# Annotated walk-through: a minibinder against a bacterial DinB-like domain-containing protein

The target is a DinB-like domain-containing protein from Bacteria.

Target sequence: MTCDDALVNFEKRLADQIERMQKATDGLTEEQLRAQPEPGVWGVGQVIEHLNLATGPYLTVMDRAIRGASGDGKGLLKLTFLGRLIAKAAGPDGNAPAPKAMSPEANQTGEDVAEWFRQADRVQRLLEVARGKDLVKTKFKNPFLSVISMNMCDGFTIIVEHNERHIRQIEERLPKVVGV

Starting binder, the first reference: SFDDPGSDEEVRRRIREAAELIERDVAPAGESGNAAAVVAKLIRAAGEEFLRLRREGLPEHLDEDRRELYRDARDHLLNEEFHRRLAEEVRAQ

Backbone model:
Amino acid sequence: MTCDDALVNFEKRLADQIERMQKATDGLTEEQLRAQPEPGVWGVGQVIEHLNLATGPYLTVMDRAIRGASGDGKGLLKLTFLGRLIAKAAGPDGNAPAPKAMSPEANQTGEDVAEWFRQADRVQRLLEVARGKDLVKTKFKNPFLSVISMNMCDGFTIIVEHNERHIRQIEERLPKVVGV
Amino acid sequence: SFDDPGSDEEVRRRIREAAELIERDVAPAGESGNAAAVVAKLIRAAGEEFLRLRREGLPEHLDEDRRELYRDARDHLLNEEFHRRLAEEVRAQ
Repeated sequence: MTCDDALVNFEKRLADQIERMQKATDGLTEEQLRAQPEPGVWGVGQVIEHLNLATGPYLTVMDRAIRGASGDGKGLLKLTFLGRLIAKAAGPDGNAPAPKAMSPEANQTGEDVAEWFRQADRVQRLLEVARGKDLVKTKFKNPFLSVISMNMCDGFTIIVEHNERHIRQIEERLPKVVGV
Repeated sequence: SFDDPGSDEEVRRRIREAAELIERDVAPAGESGNAAAVVAKLIRAAGEEFLRLRREGLPEHLDEDRRELYRDARDHLLNEEFHRRLAEEVRAQ
């Protein structure tokens, strides 16, 4: 799969995730957003805040990196060694706990939902800007561990895999919080 | 040139030492404990994945991917200075 083909796939997956998040959050009250299915288990609002805390810093460093990128999107999609492992840990089959920097509070509002959609819009724009660029050679430092170097392929994969993990969690937990 | 990082046992020892360094100064119930545990788990997983790829071979990206894997291991995964810098950054969080 080329980098440009991968961007098309990321766009399709993100569009599906946007539709699912809209469906899941439509009509939720702030009480339902803050509700937890069990003590110590994140509800819908906490999962959304976690996504915002995790994805926002990636968007900042990736937007900066892509502005210096050169064109040549014909290479194959290729993650770095650590980037692949981070994506696996963050993805739907991973079980990595959230570090404190990405840990939500118990105070979510409709603004957290709005922020997620604003971040999703930023990802869509970033995918558009990335078209035709050499994603493998366009690098940035991991925003949470700056000693780790990553590329644009890592960043997009992590964002989309992490979204999928947590949107599935929201969908699974939604029946338990709407009865509030 | 292509450097041999040593036996499986030596790689595992170096990875264990890196993970222990990352966790060493974190209080058991401290606020930064989650970050240190997450990063140590990542380093342990990376060590096992490196050994798996060395044993089974890289999927379809033959000699250049192998060279990149071993270069990354030399410069990061199995590099004591990288481990020290990583541990320092985790403590700063």

The structures and binding effects described here are all computed predictions; none has been measured.

## Helices 2 and 4 against the target's nonpolar surface

The first design combines p.Glu49Met + p.Leu86Phe, and its predicted affinity is far lower than the reference's. In the reference, Glu49 on binder helix 2 lies against target Phe81 and Leu85 and forms a salt bridge with target Arg84. Leu86, on binder helix 4, rests against target Leu145 and Val147. The model finds no dependable placement for the variant, so its new contacts can't be read. Methionine cannot keep the charge pairing with Arg84, which may contribute, but the pair does not show which mutation matters more. The reference stays as it was.

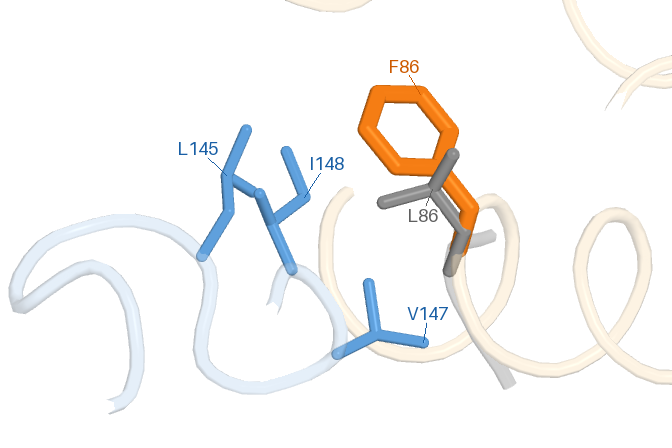
The p.Leu86Phe mutation near target Leu145, Val147 and Ile148, with the old side chain in gray, the new one in orange and the target's residues in blue. The close-ups each come from a single predicted structure, whose polar contacts are dashed; the description keeps to bonds found in a majority of the models.

The next design changes one helix 2 residue, p.Val39Ile, and it scores below the reference. Valine touches target Leu145, and so does isoleucine. Binder Phe50 even gains a contact with target Phe81. The listed contacts therefore do not explain the drop; perhaps the slightly larger side chain fits less comfortably. Val39 is retained.

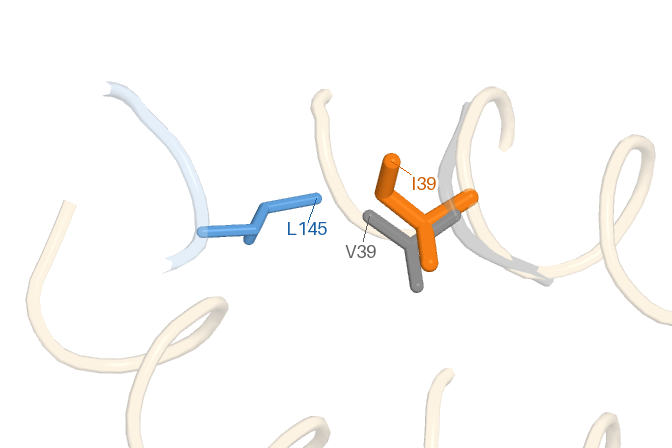
The p.Val39Ile mutation beside target Leu145.

On helix 4, p.Leu86Asn + p.Glu89Arg is predicted to weaken binding severely. Leu86 supplies the nonpolar contact with target Leu145 and Val147. Its neighbor Glu89 touches target Leu145 and Ser146, and hydrogen-bonds to Ser146 and to the backbone of Ser146 and Val147. With both residues replaced, no reliable complex emerges. A likely reason is that asparagine puts a polar group where leucine met a nonpolar surface, though the charge reversal at position 89 could matter as much. Neither mutation is carried forward.

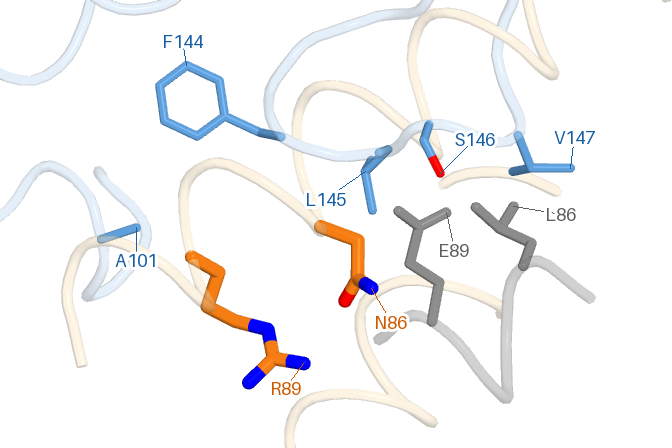
The p.Leu86Asn and p.Glu89Arg mutations, laid onto the earlier design's pose, near target Ala101, Phe144, Leu145, Ser146 and Val147.

Back on helix 2, the single mutation p.Leu42Phe underperforms the reference in silico by a large margin. Leu42 sits against target Leu85 and Ile86. Phenylalanine is also nonpolar, so loss of greasy character is not the issue; its bulkier ring may be hard to accommodate here. The variant's placement is too uncertain to test that idea, and the reference keeps Leu42.

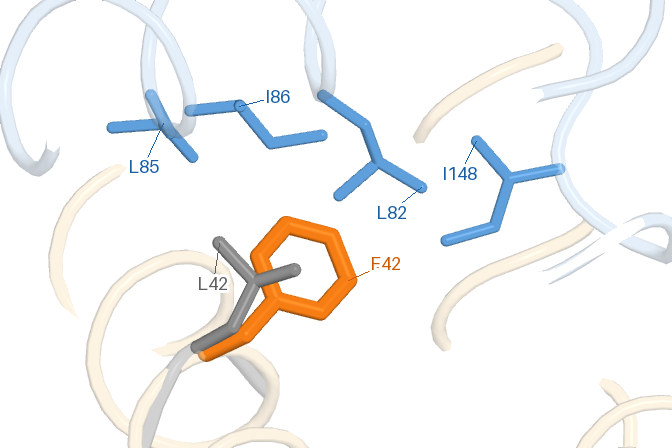
The p.Leu42Phe mutation, laid onto the earlier design's pose, near target Leu82, Leu85, Ile86 and Ile148.

Next comes p.Phe82Met + p.Glu89Ala on helix 4, which is expected to hurt binding. Phe82 initially covers target Val147 and Ile148; methionine keeps only the contact with Val147. Alanine at position 89 leaves a faint touch on Leu145 and loses the hydrogen bonds to Ser146 and Val147. Alanine's side chain cannot form such bonds, a plausible part of the loss, but the two effects are not separated. Both original residues stay.

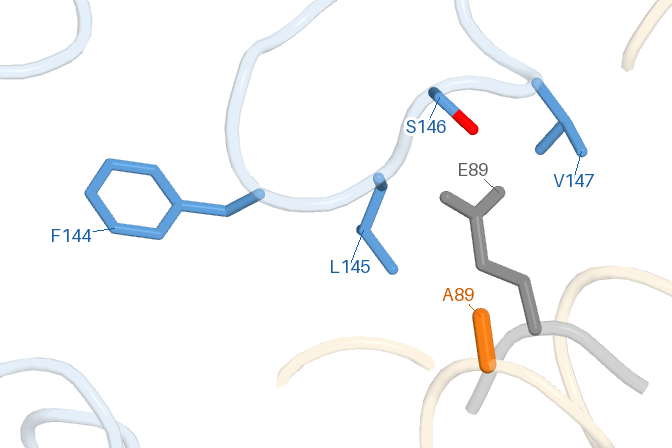
The p.Glu89Ala mutation near target Phe144, Leu145, Ser146 and Val147.

## Helix 3 around target Phe81

The design with p.Glu31Arg + p.Leu69Ala scores far below the reference. Glu31, near the start of helix 2, has no steady target contact at this stage, whereas Leu69 on helix 3 lies against target Phe81. The variant has no trustworthy pose. Shrinking leucine to alanine probably removes useful nonpolar surface near Phe81, but the added positive charge at position 31 may also contribute. The reference is unchanged.

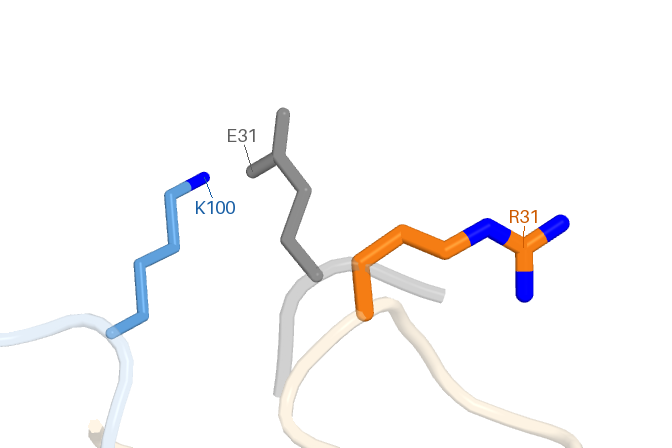
The p.Glu31Arg mutation near target Lys100.

A single helix 3 mutation, p.Ala73Gly, follows, and its predicted affinity is higher. Ala73 makes no steady contact with the target; Gly73 only grazes target Phe81. Elsewhere, binder Phe50 now touches Phe81. That same gain accompanied the weaker p.Val39Ile design, so it is not a sufficient explanation. Glycine's smaller size may allow a slightly better fit, but the contacts leave this open. This design becomes the reference, so p.Ala73Gly is carried forward.

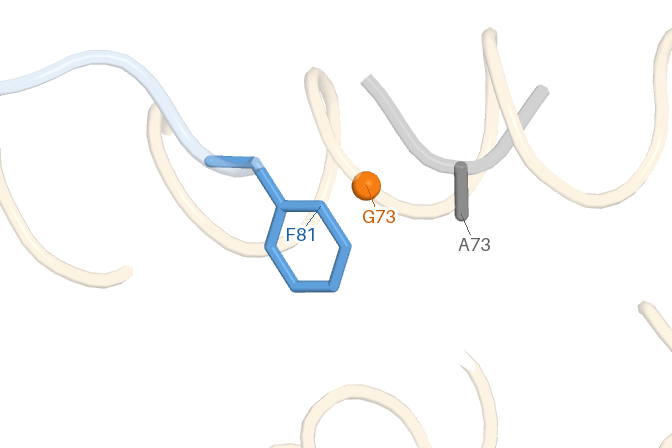
The p.Ala73Gly mutation beside target Phe81, with the old binder laid onto the new pose.

On that background, p.Gly30Phe + p.Arg52Thr + p.Leu69Arg + p.Asp72Glu is predicted to weaken binding greatly. In the reference, Gly30 has no steady contact and Arg52 sits near the like-charged target Arg84. Leu69 contacts target Phe81 and Arg84, while Asp72 touches Phe81 and hydrogen-bonds to its backbone. No firm pose survives the changes. The new arginine at position 69 could bring unfavorable positive charge near Arg84, but four simultaneous mutations prevent a clear assignment. All four are left behind.

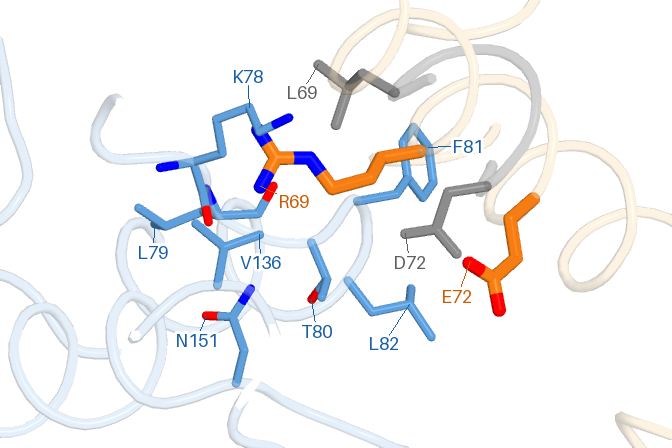
The p.Leu69Arg and p.Asp72Glu mutations, laid onto the earlier design's pose, near target Lys78, Leu79, Thr80, Phe81, Leu82, Val136 and Asn151.

## Helix 4 beside target Leu145 and Val147

Position 86 now changes alone, through p.Leu86Met, and the design underperforms the reference in silico. Both leucine and methionine contact target Leu145 and Val147, so the contact list gives no reason for the decline. Methionine is more flexible, which may make the same contacts less favorable. Leu86 remains in the reference.

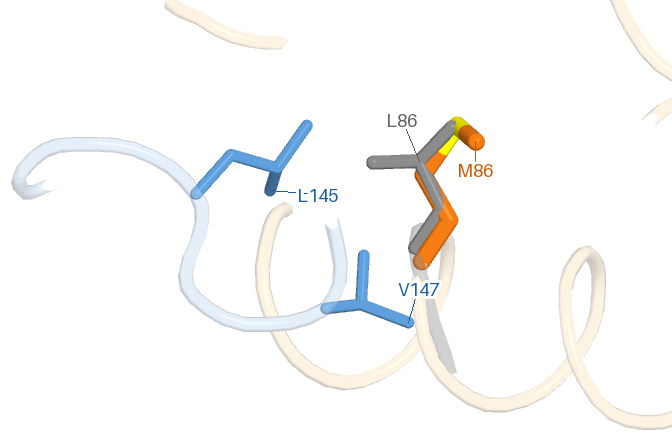
The p.Leu86Met mutation beside target Leu145 and Val147.

The following design pairs p.Phe82Tyr + p.Gln93Asp, and its predicted affinity is much lower. Phe82 rests against target Leu82, Val147 and Ile148, while Gln93, in the loop after helix 4, hydrogen-bonds to the backbone of target Phe144. The variant cannot be placed with confidence. Tyrosine adds a polar hydroxyl to a residue in nonpolar surroundings, one possible cause; the new negative charge at position 93 is another. The reference keeps Phe82 and Gln93.

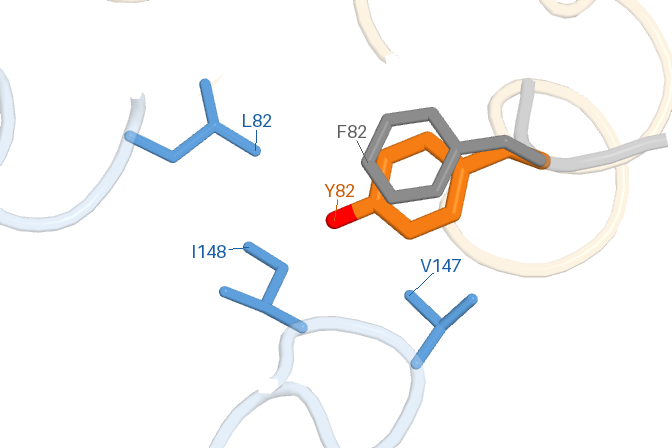
The p.Phe82Tyr mutation, laid onto the earlier design's pose, near target Leu82, Val147 and Ile148.

## The start of helix 2 and the target's proline-rich loop

At the beginning of helix 2, p.Ser32Ala + p.Ala35Leu is predicted to strengthen binding. Ser32 only brushed target Pro97, and Ala32 has no steady contact. Position 35 changes more: alanine scarcely met target Pro99, whereas leucine lies against both Pro99 and Leu145. Binder Asn34 also gains contacts with Pro99 and Lys100, including a hydrogen bond to the Lys100 backbone, while Gln93 loses its bond to Phe144. Leucine's larger nonpolar surface is a reasonable explanation for the gain, though the mutations were not tested apart. Both join p.Ala73Gly in the new reference.

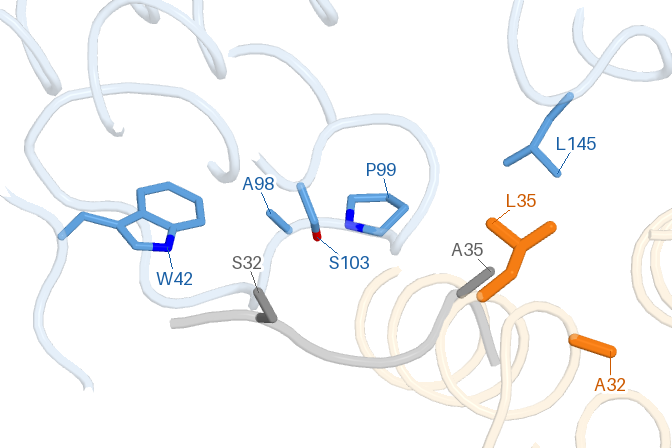
The p.Ser32Ala and p.Ala35Leu mutations near target Trp42, Ala98, Pro99, Ser103 and Leu145.

Position 35 is revisited in p.Leu35Gly + p.Glu49Gln, which scores far below the reference. Gly35 barely reaches target Pro99 and no longer meets Leu145. Gln49 still touches target Phe81 but loses Leu85 and the salt bridge with Arg84. The whole binder shifts: Asn34 loses its contacts with Pro99 and the Lys100 backbone, while Glu31 leaves Lys100 and pairs with target Arg173. Loss of leucine's side chain and of glutamate's charge both fit the result, without showing which dominates. Neither mutation is kept.

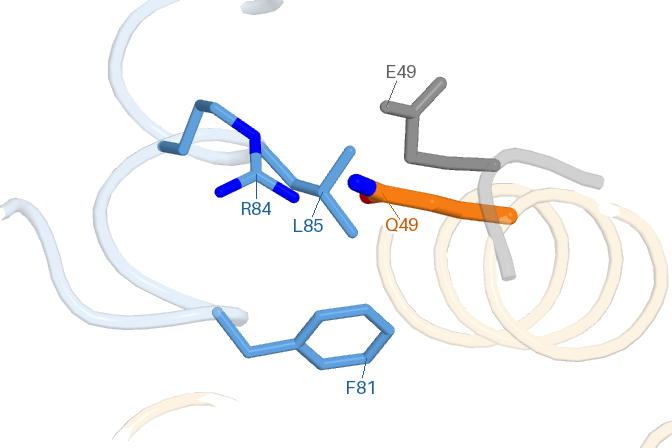
The p.Glu49Gln mutation near target Phe81, Arg84 and Leu85.

## Changes spread across helices 2, 3 and 4

A broader design carries p.Glu31His + p.Leu69Val + p.Arg85Ile + p.Glu89Tyr, and is expected to hurt binding badly. His31 loses the contact Glu31 made with target Lys100. Val69 still meets Phe81 and Arg84, and Ile85 still meets Val147. Tyr89 lies against Leu145, Ser146 and Val147 but lacks glutamate's hydrogen bonds to Ser146 and Val147. Elsewhere, binder Lys41 gives up its hydrogen bond to target Asn95. The lost polar contacts at position 89 may matter, but the blame cannot be divided among four mutations. The reference stands.

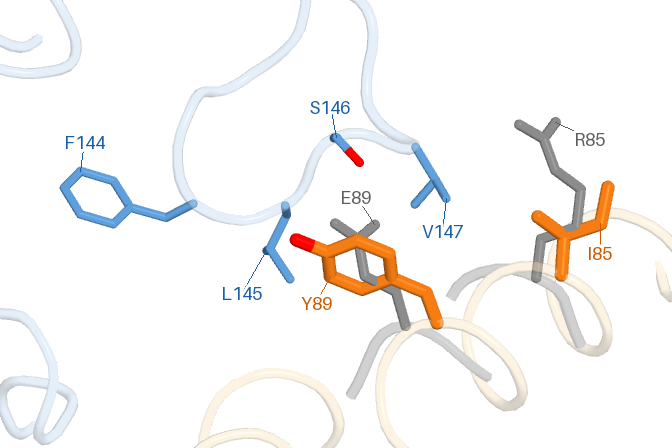
The p.Arg85Ile and p.Glu89Tyr mutations near target Phe144, Leu145, Ser146 and Val147.

The next pair, p.Leu53Phe + p.Phe82Ile, also scores far below the reference. Leu53 on helix 2 touches target Phe81; Phe82 on helix 4 covers Leu82, Val147 and Ile148. Both replacements remain nonpolar, yet the predicted complex is no longer well defined. Changed size and shape are possible causes, with no way to separate the two sites. Leu53 and Phe82 are retained.

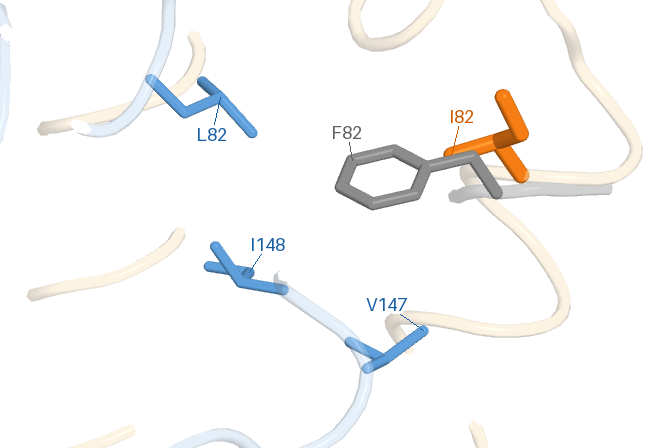
The p.Phe82Ile mutation, laid onto the earlier design's pose, near target Leu82, Val147 and Ile148.

Then comes p.Leu35Tyr + p.Ala46Glu + p.Asp65Asn + p.Glu89Asp, with predicted affinity far lower again. The binder adopts a different pose. Tyr35 gains several neighbors, including a hydrogen bond to target Asn142, and Glu46 forms salt bridges with Arg84 and Lys88. Against this, Asn65 loses the salt bridge with Lys78, and Asp89 keeps only a contact with Val147. Asparagine's lack of charge accounts for the missing salt bridge, but not necessarily for the whole decline. New contacts evidently do not guarantee a better prediction. None of these mutations is carried forward.

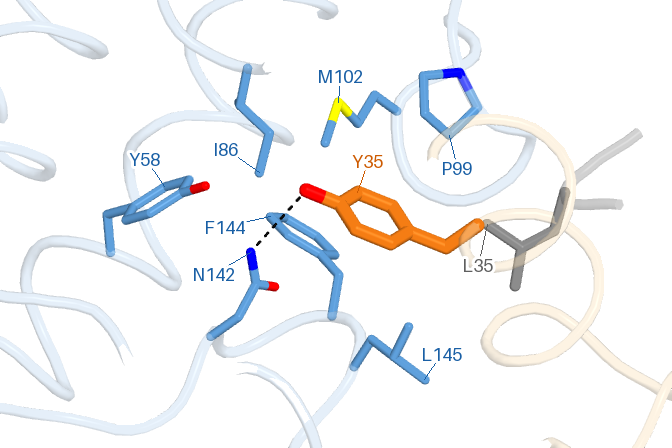
The p.Leu35Tyr mutation near target Tyr58, Ile86, Pro99, Met102, Asn142, Phe144 and Leu145.

## Helix 2's opening turns and helix 3's contact face

The design with p.Glu31Leu + p.Ala37Val + p.Asp72Gln + p.His76Phe outperforms the reference in silico. Leu31 contacts target Lys100 and Ser103, where Glu31 met only Lys100. Val37 gains a contact with Pro97. Gln72 preserves the contact with Phe81 and the hydrogen bond to its backbone, and Phe76 still covers Leu82. Asn34 moves from Pro99 and Lys100 to Pro97 and the Ala98 backbone, while Gln93 regains its bond to the Phe144 backbone. Added nonpolar surface may help, though the separate contributions are unknown. All four mutations enter the reference.

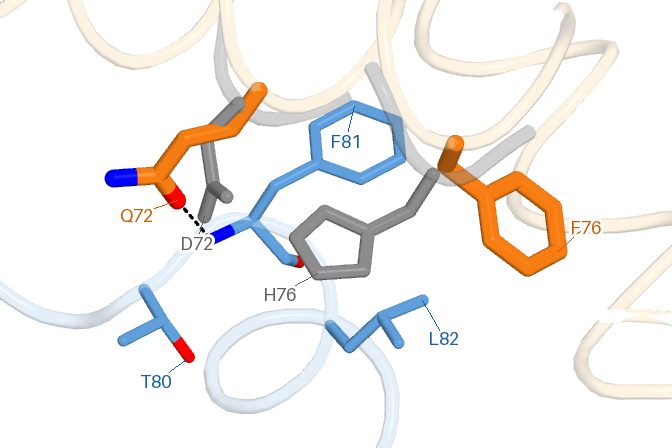
The p.Asp72Gln and p.His76Phe mutations near target Thr80, Phe81 and Leu82.

## The complete interface

This last reference is the overall best, with predicted affinity far higher than the starting design's. It combines p.Glu31Leu, p.Ser32Ala, p.Ala35Leu, p.Ala37Val, p.Asp72Gln, p.Ala73Gly and p.His76Phe.

Final binder sequence: SFDDPGSDEEVRRRIREAAELIERDVAPAGLAGNLAVVVAKLIRAAGEEFLRLRREGLPEHLDEDRRELYRQGRDFLLNEEFHRRLAEEVRAQ

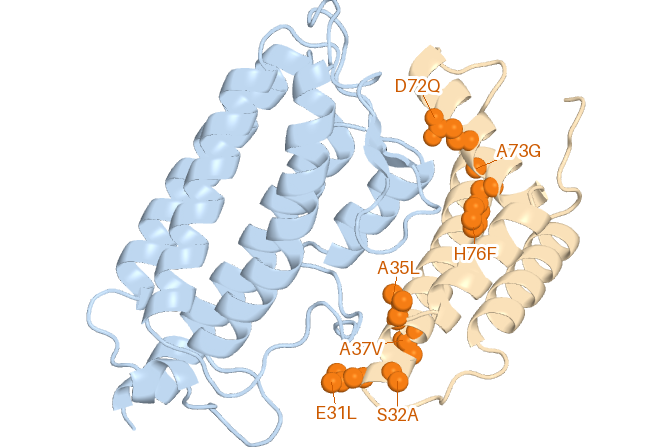
The whole final complex, with the target in pale blue, the binder in pale orange and the side chains that differ from the start as orange spheres.

## What this target wants from a binder

The predictions favor a nonpolar helix 2 face with carefully matched sizes. Val39 and Leu42 are the clearest cases, because isoleucine and phenylalanine, respectively, score worse as single mutations. Leu35 suits the surface formed by target Pro99 and Leu145, while the glycine and tyrosine designs fare worse in combinations. Leu31 and Val37 extend this nonpolar face in the best design, though their individual value is unproven.

On helix 4, the predictions favor keeping Leu86 against target Leu145 and Val147; even methionine alone lowers the score. Phe82 belongs to the same nonpolar region, and its methionine, tyrosine and isoleucine versions all do worse, always with another mutation present. Nearby Glu89 combines surface contact with hydrogen bonds to Ser146 and Val147. Arginine, alanine, tyrosine and aspartate all accompany poorer predictions there, so glutamate is the cautious choice.

Around target Phe81, Leu69 and Leu53 supply nonpolar contact, while Gln72 adds a hydrogen bond to the backbone. Gly73 is favored over alanine by a direct comparison, although its contacts do not say why. Charge matters at the edges: Glu49 can pair with Arg84, and Asp65 with Lys78. Designs that lose either pairing score worse, but always alongside other changes.

The predictions therefore advise against placing polar groups in the nonpolar patches, discarding the acidic partners of Arg84 and Lys78, or assuming that a larger side chain will fit. They also caution against judging a design by new contacts alone: a changed pose can gain contacts and still score far worse.